User: A tryptophan in one of the target's loops lies against the first two CDRs of this nanobody, in a site rich in aromatic and charged side chains. The target is a DinB-like domain-containing protein from Actinomycetota.

Target: MTIEFPAPTTPAADQAEVFVRYLDYYRETLLSKVAALPAAELRASRLPSGWTPLELVKHLRHVERRWIEWGFQGAPVDDPWADRRDDRWHVGPAESLEQLTAELRAQGEHTTAVARGTALDAIGRPGPRWDGADPASLERILFHLLQEYARHTGHIDIVAELTGGPTGE

Starting nanobody: EVQLQASGGGLVQPGGSLRLSCAASGIILFDYIMSWYRQAPGKQREVVATIPSESSKKYQDSVEGRFTISRDMAKNTVYLQMNSLKPEDTAVYFCNAEGESFFDDQYWGQGTQVTVSS

The predicted pose of the binder on its target:
């Protein structure tokens, strides 16, 4: 699936729609680039830090889940750190790219519904995500998600270049 | 800029207790996954306890039930309460802050020596 880059000159109805368009763009761009990698690259790392493309996809779903459901909405979330094991990112052997892609897209739909249905300056509900800190506004959470996606899409671009896969063409 | 100041180490008899503290400046603990690591002579550094959030604490099998990791957001400080200490716990202990977003956001404190001997 290809989504047009939401250039600054493209009209948007409001700031919430700007966030939604950028997040949609980056989710789909990241997923497309990961899907284009050779299969052997999905569970391998080209870096001393050891992260893999599948781990990055799983991580991004859980970042959204921790900040939107668990944080902003104050909803109970099972195993909110399921993207980690033994102090590193983790993907189990049974978790396929297809499954992780579907989960990230479903999370994206949920985040979009929250962003479209809530004022950007709304403050998150109290809950255990905050550990006694003041809840953040929806706008600050969406900005945090955007920077996560932008940065990690750049990490995938480097992997794609190293493997001879598709780059930003 | 970012500083993690670990303290509270010392010499203690087997069965004794120590409380390590890691005071952070230049970061806000909420934004980081905090851990305690240790390194015994001749061994690799290993994670002892991790606190991504107050409700999600994880421990190395050998210390579970004896050690408790906690944090105080108002003081920007992470603690490791070490009870029922054994000679095997002798090591230099380090605190670590790891950003949720990736590996270039990792900070290490200076070590504090813990020695458990009769």
């Amino acid at each position: 699936m290809t989504i047009e880059f939401p250039a600054p000159t493209t009209p948007a109805a409001d700031q919430a729609e700007v966030f939604v368009r950028y997040l949609d763009y980056y989710r789909e761009t990241l997923l497309s680039k990961v899907a284009a990698l050779p299969a052997a690259e999905l569970r391998a790392s080209r870096l001393p830090s050891g992260w893999t493309p599948l781990e990055l996809v799983k991580h991004l779903r859980h970042v959204e889940r921790r900040w939107i459901e668990w944080g902003f909405q104050g909803a109970p979330v099972d195993d909110p750190w399921a993207d980690r094991r033994d102090d590193r990112w983790h993907v189990g052997p049974a978790e396929s790219l297809e499954q992780l892609t579907a989960e990230l897209r479903a999370q994206g739909e949920h985040t979009t519904a929250v962003a479209r249905g809530t004022a950007l300056d709304a403050i998150g509900r109290p809950g255990p995500r905050w550990d006694g800190a003041d809840p953040a506004s929806l706008e600050r959470i969406l900005f945090h998600l955007l920077q996560e996606y932008a940065r990690h899409t750049g990490h995938i671009d480097i992997v794609a270049e190293l493997t001879g896969g598709p780059t930003g063409e | 800029e970012v500083q993690l100041q670990a303290s509270g180490g010392g010499l203690v008899q087997p069965g004794g207790s120590l409380r390590l503290s890691c005071a952070a400046s230049g970061i806000i603990l909420f934004d980081y996954i905090m851990s305690w690591y240790r390194q015994a002579p001749g061994k690799q550094r290993e994670v002892v306890a991790t606190i991504p959030s107050e409700s999600s604490k994880k421990y190395q099998d050998s210390v579970e039930g004896r050690f408790t990791i906690s944090r105080d957001m108002a003081k920007n400080t992470v603690y490791l309460q070490m009870n029922s200490l054994k000679p095997e716990d002798t090591a230099v202990y380090f605190c670590n802050a790891e950003g949720e977003s990736f590996f270039d956001d990792q900070y290490w404190g200076q070590g504090t020596q813990v020695t458990v001997s009769s």

How should I read the edits?

Advisor: Every structure and effect here is a prediction, with no binding measurements behind it. Numbering is sequential along each chain, not by an antibody scheme. Edits are always in the nanobody, and each candidate is compared with the parent sequence, the best so far.

User: What about E98W+S101E in CDR3? E98 forms a salt bridge with target R84, and S101 hydrogen-bonds to target R151.

Advisor: The pair is expected to hurt, and the nanobody has no reliable placement. Tryptophan cannot keep the salt bridge, though either edit could be responsible.

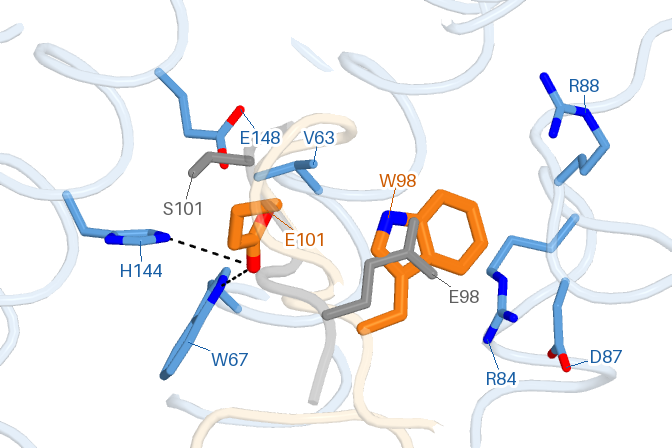
E98W+S101E near target R84, W67 and E148, with old side chains gray, new ones orange and target residues blue. In every panel, a dashed line is a polar contact in that particular model; the text follows the consensus of the predictions, so the two can differ.

User: And F30E+T50R+P52Y+F102W? F30 in CDR1 rests against target W67, R129 and W130. In CDR2, T50 hydrogen-bonds to target D87 and P52 meets W81, while F102 in CDR3 contacts target W51 and W89.

Advisor: This candidate is predicted to bind more weakly. Its pose is uncertain, and the four edits cannot be separated.

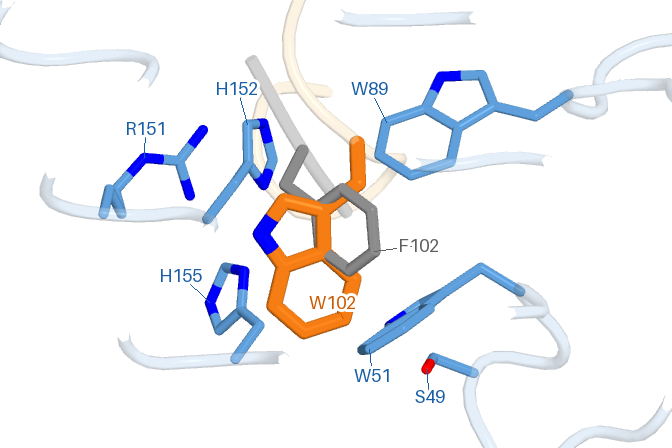
F102W with target S49, W51 and W89.

User: Next is P52M+F103L. P52 sits against target W81, and F103 in CDR3 against target L47, S49 and W51.

Advisor: These are expected to help, and they enter the parent sequence. M52 keeps the W81 contact, while L103 only grazes S49. Nanobody E54 settles against target D131, and framework Y37 loses its hydrogen bond to D87. Flexible methionine may fit the tryptophan ring better, but neither edit is tested alone.

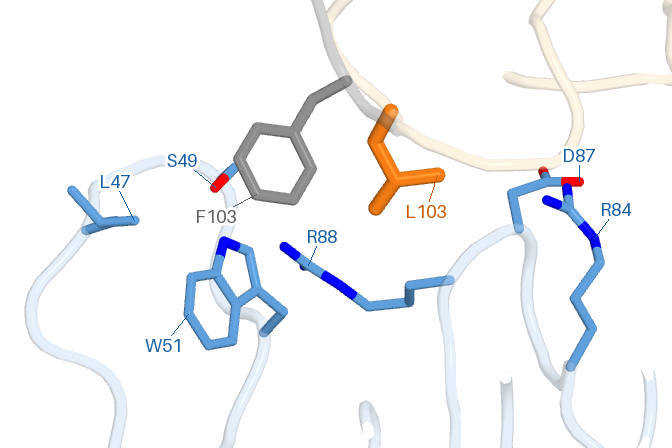
F103L with target L47, S49 and W51.

User: What of I33Y+M52V+E100S+F102E? I33 in CDR1 contacts target W81 and R84, and M52 also meets W81. E100 in CDR3 pairs with target R66, hydrogen-bonds to W67 and touches W81. F102 now just brushes target W51.

Advisor: Much weaker binding is predicted, with no dependable pose. Three of the edited residues border W81, so disturbed packing there is plausible, as is loss of the R66 salt bridge.

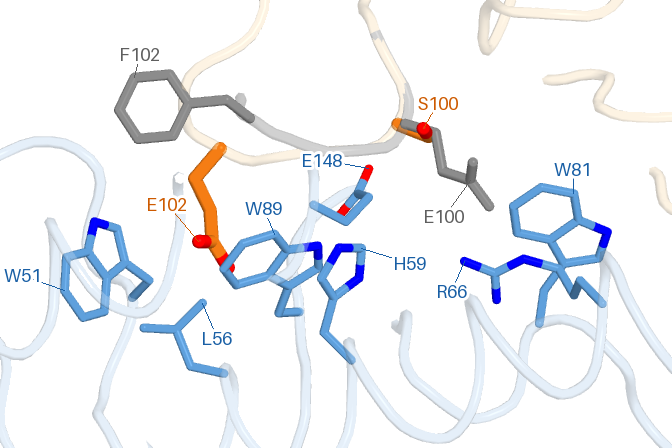
E100S+F102E laid onto the parent's pose, near target W51, R66, W81 and W89.

User: How about F30Y+E98W? F30 lies against target W67, R129 and W130, and E98 pairs with R84.

Advisor: They are expected to hurt badly, and the complex is poorly defined. E98W is now common to two weaker candidates, which casts suspicion on a bulky, uncharged ring there without isolating it.

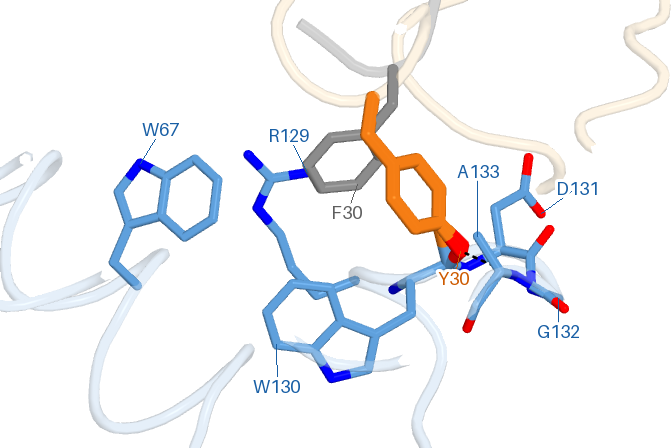
F30Y with target W67, R129 and W130.

User: And E98D+S101T? E98 has its bridge to target R84, while S101 lightly touches target H59, W89, R151 and H152.

Advisor: The candidate is predicted to bind more weakly. D98 keeps the bridge, and T101 only skims R151 and H152. Nanobody E100 gains a bridge to target R129, while E54 approaches the like charge of target D131. That repulsion may contribute, but the contacts offer no clear explanation.

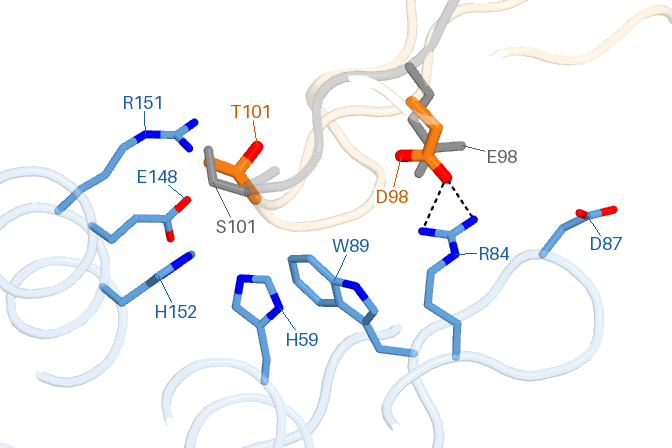
E98D+S101T with target R84, R151 and H152.

User: What does I33Y+M52L do? Both original residues lean on target W81, and I33 also reaches R84.

Advisor: It is expected to hurt, leaving the binding mode unresolved. A larger ring and a branched side chain may fit poorly together around W81.

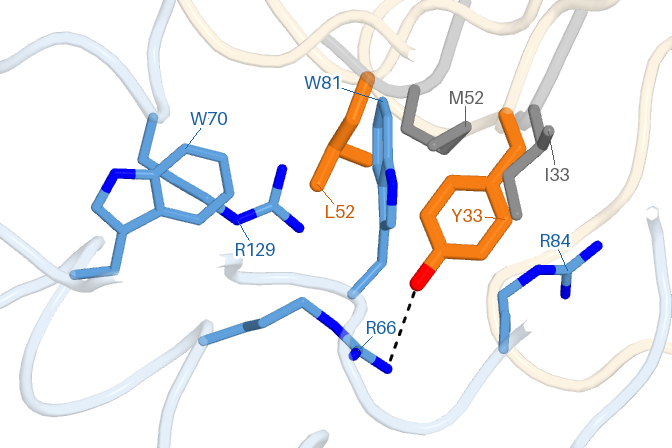
I33Y+M52L with target W81 and R84.

User: Consider S53D+E54K+S56N+S101D. In CDR2, S53 grazes target W70, W81 and D131, E54 contacts D131 and makes a backbone hydrogen bond with it, and S56 brushes P80 and W81. S101 has only its light contacts around target R151.

Advisor: This candidate is predicted to bind much more tightly and becomes the parent sequence. D101 forms a salt bridge with R151, hydrogen-bonds to H152 and lies against W89, despite the nearby negative charge of target E148. D53 meets W70 and hydrogen-bonds to W81, N56 rests on W81, and K54 stays against D131. Nanobody F30 also reaches target A133, while E98 loses its bridge.

Firmer polar contacts and the removal of an acid beside D131 probably both contribute, though the four edits share the credit.

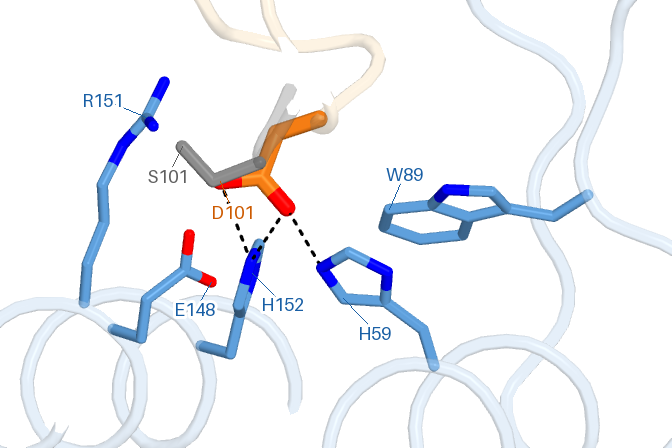
S101D with target H59, W89, E148, R151 and H152.

User: Then D53G+D101I? D53 contacts target W70 and W81, and D101 engages W89, R151 and H152.

Advisor: That is expected to hurt greatly, and no convincing pose emerges. Neither replacement has a side chain that can hydrogen-bond or pair with arginine, a likely cause.

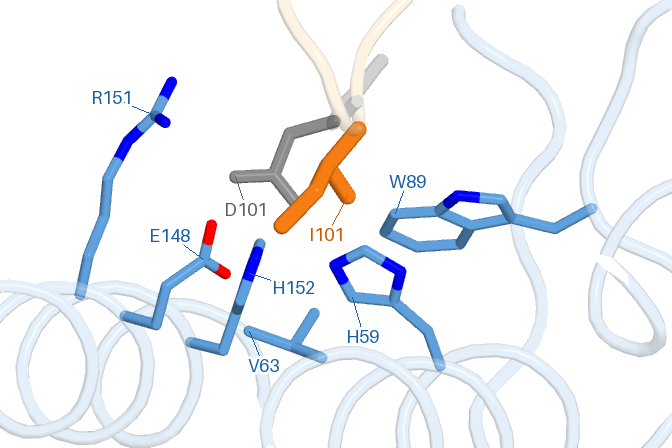
D101I laid onto the parent's pose, among target W89, R151 and H152.

User: What about F102R+D104E in CDR3? F102 now lies against target S49, W51 and W89, and D104 pairs with target R151.

Advisor: Predicted binding is essentially unchanged, so the parent sequence stays. R102 finds no lasting partner, and E104 touches S49 instead of bridging to R151. Nanobody L103 loses a backbone hydrogen bond to R151, while E98 regains its bridge to target R84. The gains may offset the losses, and the ring at 102 appears dispensable.

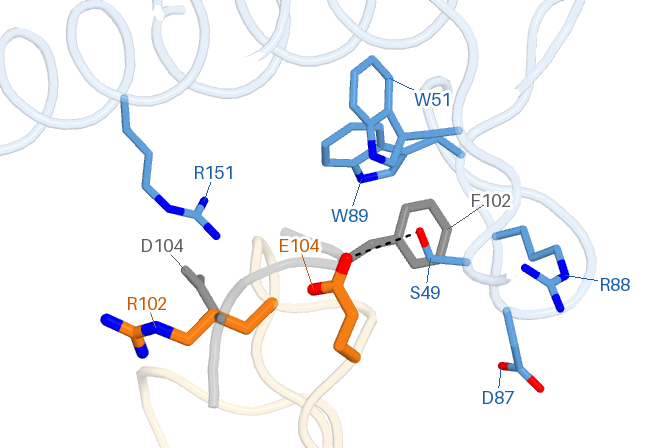
F102R+D104E with target S49, W51, W89 and R151.

User: And F30L+D53R? F30 contacts target W67, R129, W130 and A133, while D53 touches W70 and hydrogen-bonds to W81.

Advisor: The prediction is for far weaker binding, without a trustworthy placement. Arginine is long and cannot accept a hydrogen bond as aspartate does, which may matter beside W81, although F30L could contribute too.

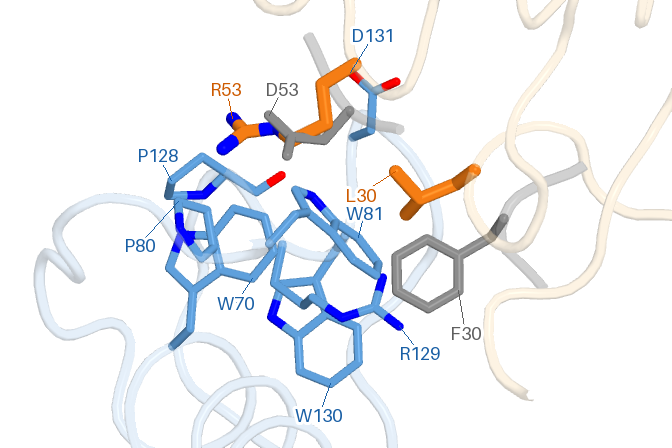
F30L+D53R with target W70, W81, R129 and W130.

User: How does F30Y+E100T fare? F30 has those same partners. E100 pairs with target R66, touches W81 and makes a backbone hydrogen bond with W89.

Advisor: It is expected to hurt. Y30 stays against W67 and W130 and makes a backbone hydrogen bond with R129, and nanobody F102 reaches target H155. T100 keeps only the W81 contact, so losing the R66 bridge is the likelier cost.

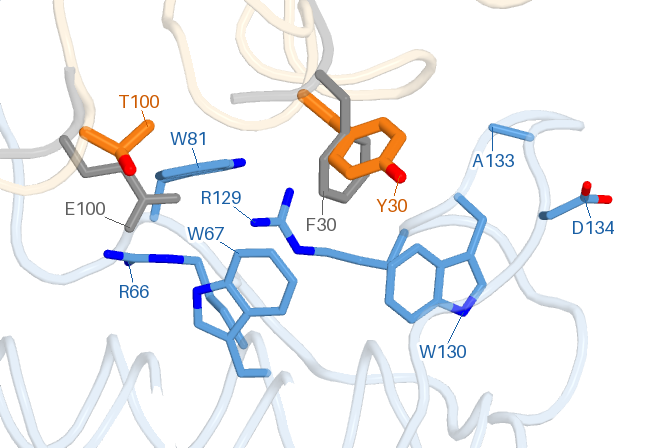
F30Y+E100T with target R66, W67, W81, R129 and W130.

User: What of M52S+L103Y? M52 rests on target W81. L103 now contacts target H155 and makes a backbone hydrogen bond with R151.

Advisor: This candidate is predicted to bind much more weakly, and its position on the target is unclear. Serine offers W81 little nonpolar surface, and tyrosine may crowd CDR3, but the effects cannot be told apart.

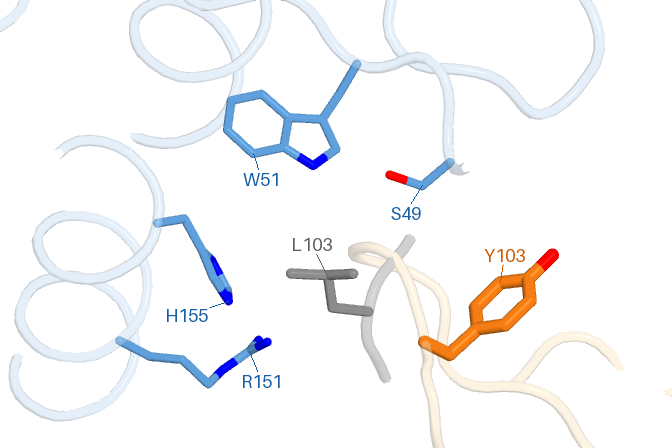
L103Y with target S49, W51, R151 and H155.

User: And F30Y+D53R? F30 sits by target W67, R129, W130 and A133, and D53 by W70 and W81.

Advisor: Together they are expected to hurt severely, with no settled pose. F30Y retains a pose when paired with E100T, whereas neither candidate with D53R has one, which points toward the arginine.

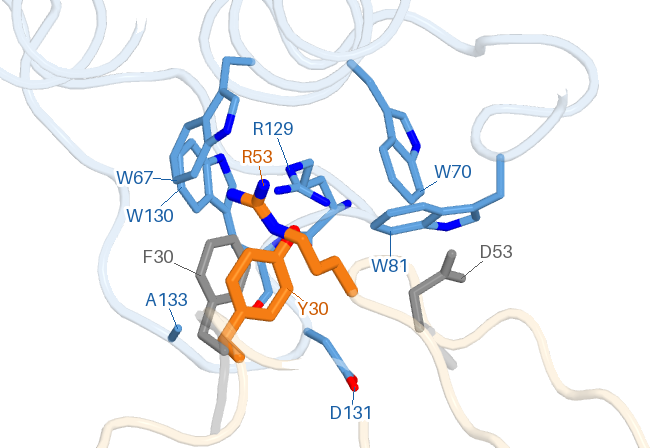
F30Y+D53R laid onto the parent's pose, near target W67, W70, W81 and W130.

User: What about D53M+D101Y? D53 hydrogen-bonds to target W81, and D101 binds R151 and H152.

Advisor: Much weaker binding is predicted, and the arrangement is again uncertain. Large and small uncharged replacements both fare poorly, suggesting that at least one of these aspartates matters for its carboxylate.

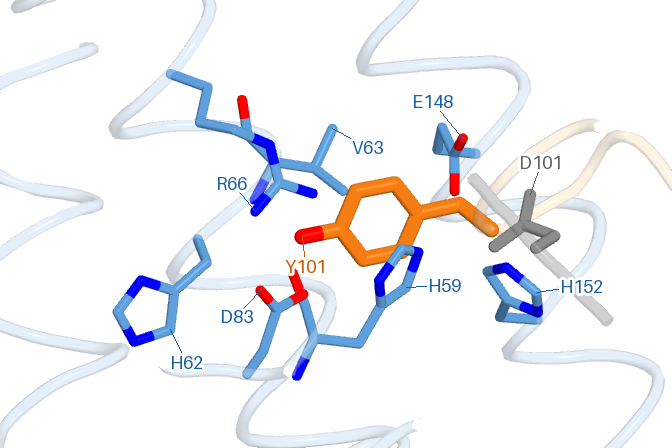
D101Y laid onto the parent's pose, near target H59, R66, E148 and H152.

User: And F30T+F102E? F30 lies against target W67, R129, W130 and A133, and F102 against S49, W51 and W89.

Advisor: The pair is expected to help and is carried forward. T30 touches W130 and makes a backbone hydrogen bond with R129. E102 forms a salt bridge with target R88, lies against W89 and hydrogen-bonds to its backbone, though target E55 brings a like charge close. Elsewhere, nanobody I33 gains contact with W81, D101 meets H59, and E98 pairs with R84 again.

The new polar contacts plausibly outweigh the lost aromatic packing. F102E also appears in an earlier, much weaker candidate, so its value may depend on the accompanying edits.

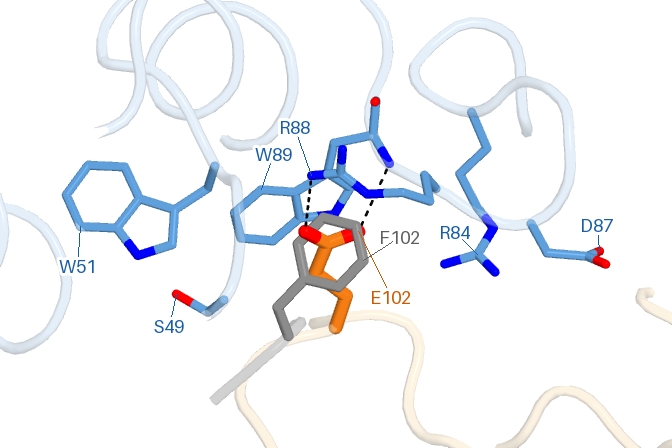
F102E with target S49, W51, R88 and W89.

User: Which design comes out best overall?

Advisor: The one carrying F30T+P52M+S53D+E54K+S56N+S101D+F102E+F103L. It is predicted to bind much more tightly than the start, with moderate confidence in the modelled interface.

Final nanobody: EVQLQASGGGLVQPGGSLRLSCAASGIILTDYIMSWYRQAPGKQREVVATIMDKSNKKYQDSVEGRFTISRDMAKNTVYLQMNSLKPEDTAVYFCNAEGEDELDDQYWGQGTQVTVSS

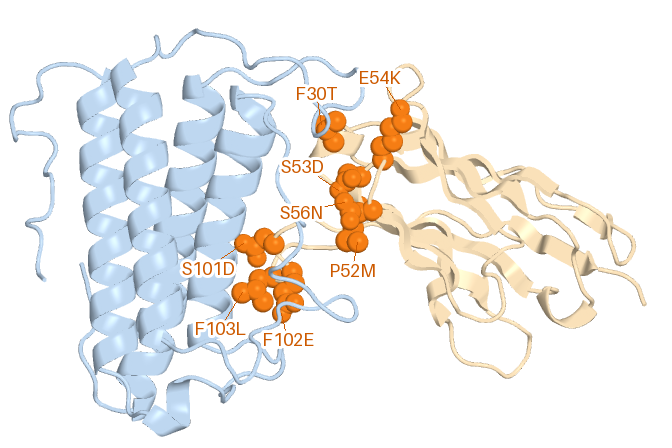
The final complex, with the target pale blue, the nanobody pale orange and side chains that differ from the start as orange spheres.

User: So what does this target want from a binder?

Advisor: The predictions favor an acidic CDR3 facing the target's arginines: E98 with R84, E100 with R66, E102 with R88, and D101 and D104 with R151. These pairings seem to tolerate the nearby target acids E55 and E148. Nanobody L103 adds nonpolar contact with target W51 and W89.

Around target W81, they favor nonpolar I33 and M52 alongside compact, polar D53 and N56. Target D131 is met by nanobody K54 and a salt bridge from framework R71. Position 30 needs no aromatic ring, since threonine serves beside target R129 and W130.

They argue against tryptophan at 98, tyrosine at 33, arginine at 53, and giving up the acids at 53, 100 and 101. Because every candidate combines edits, each single-position preference remains an inference.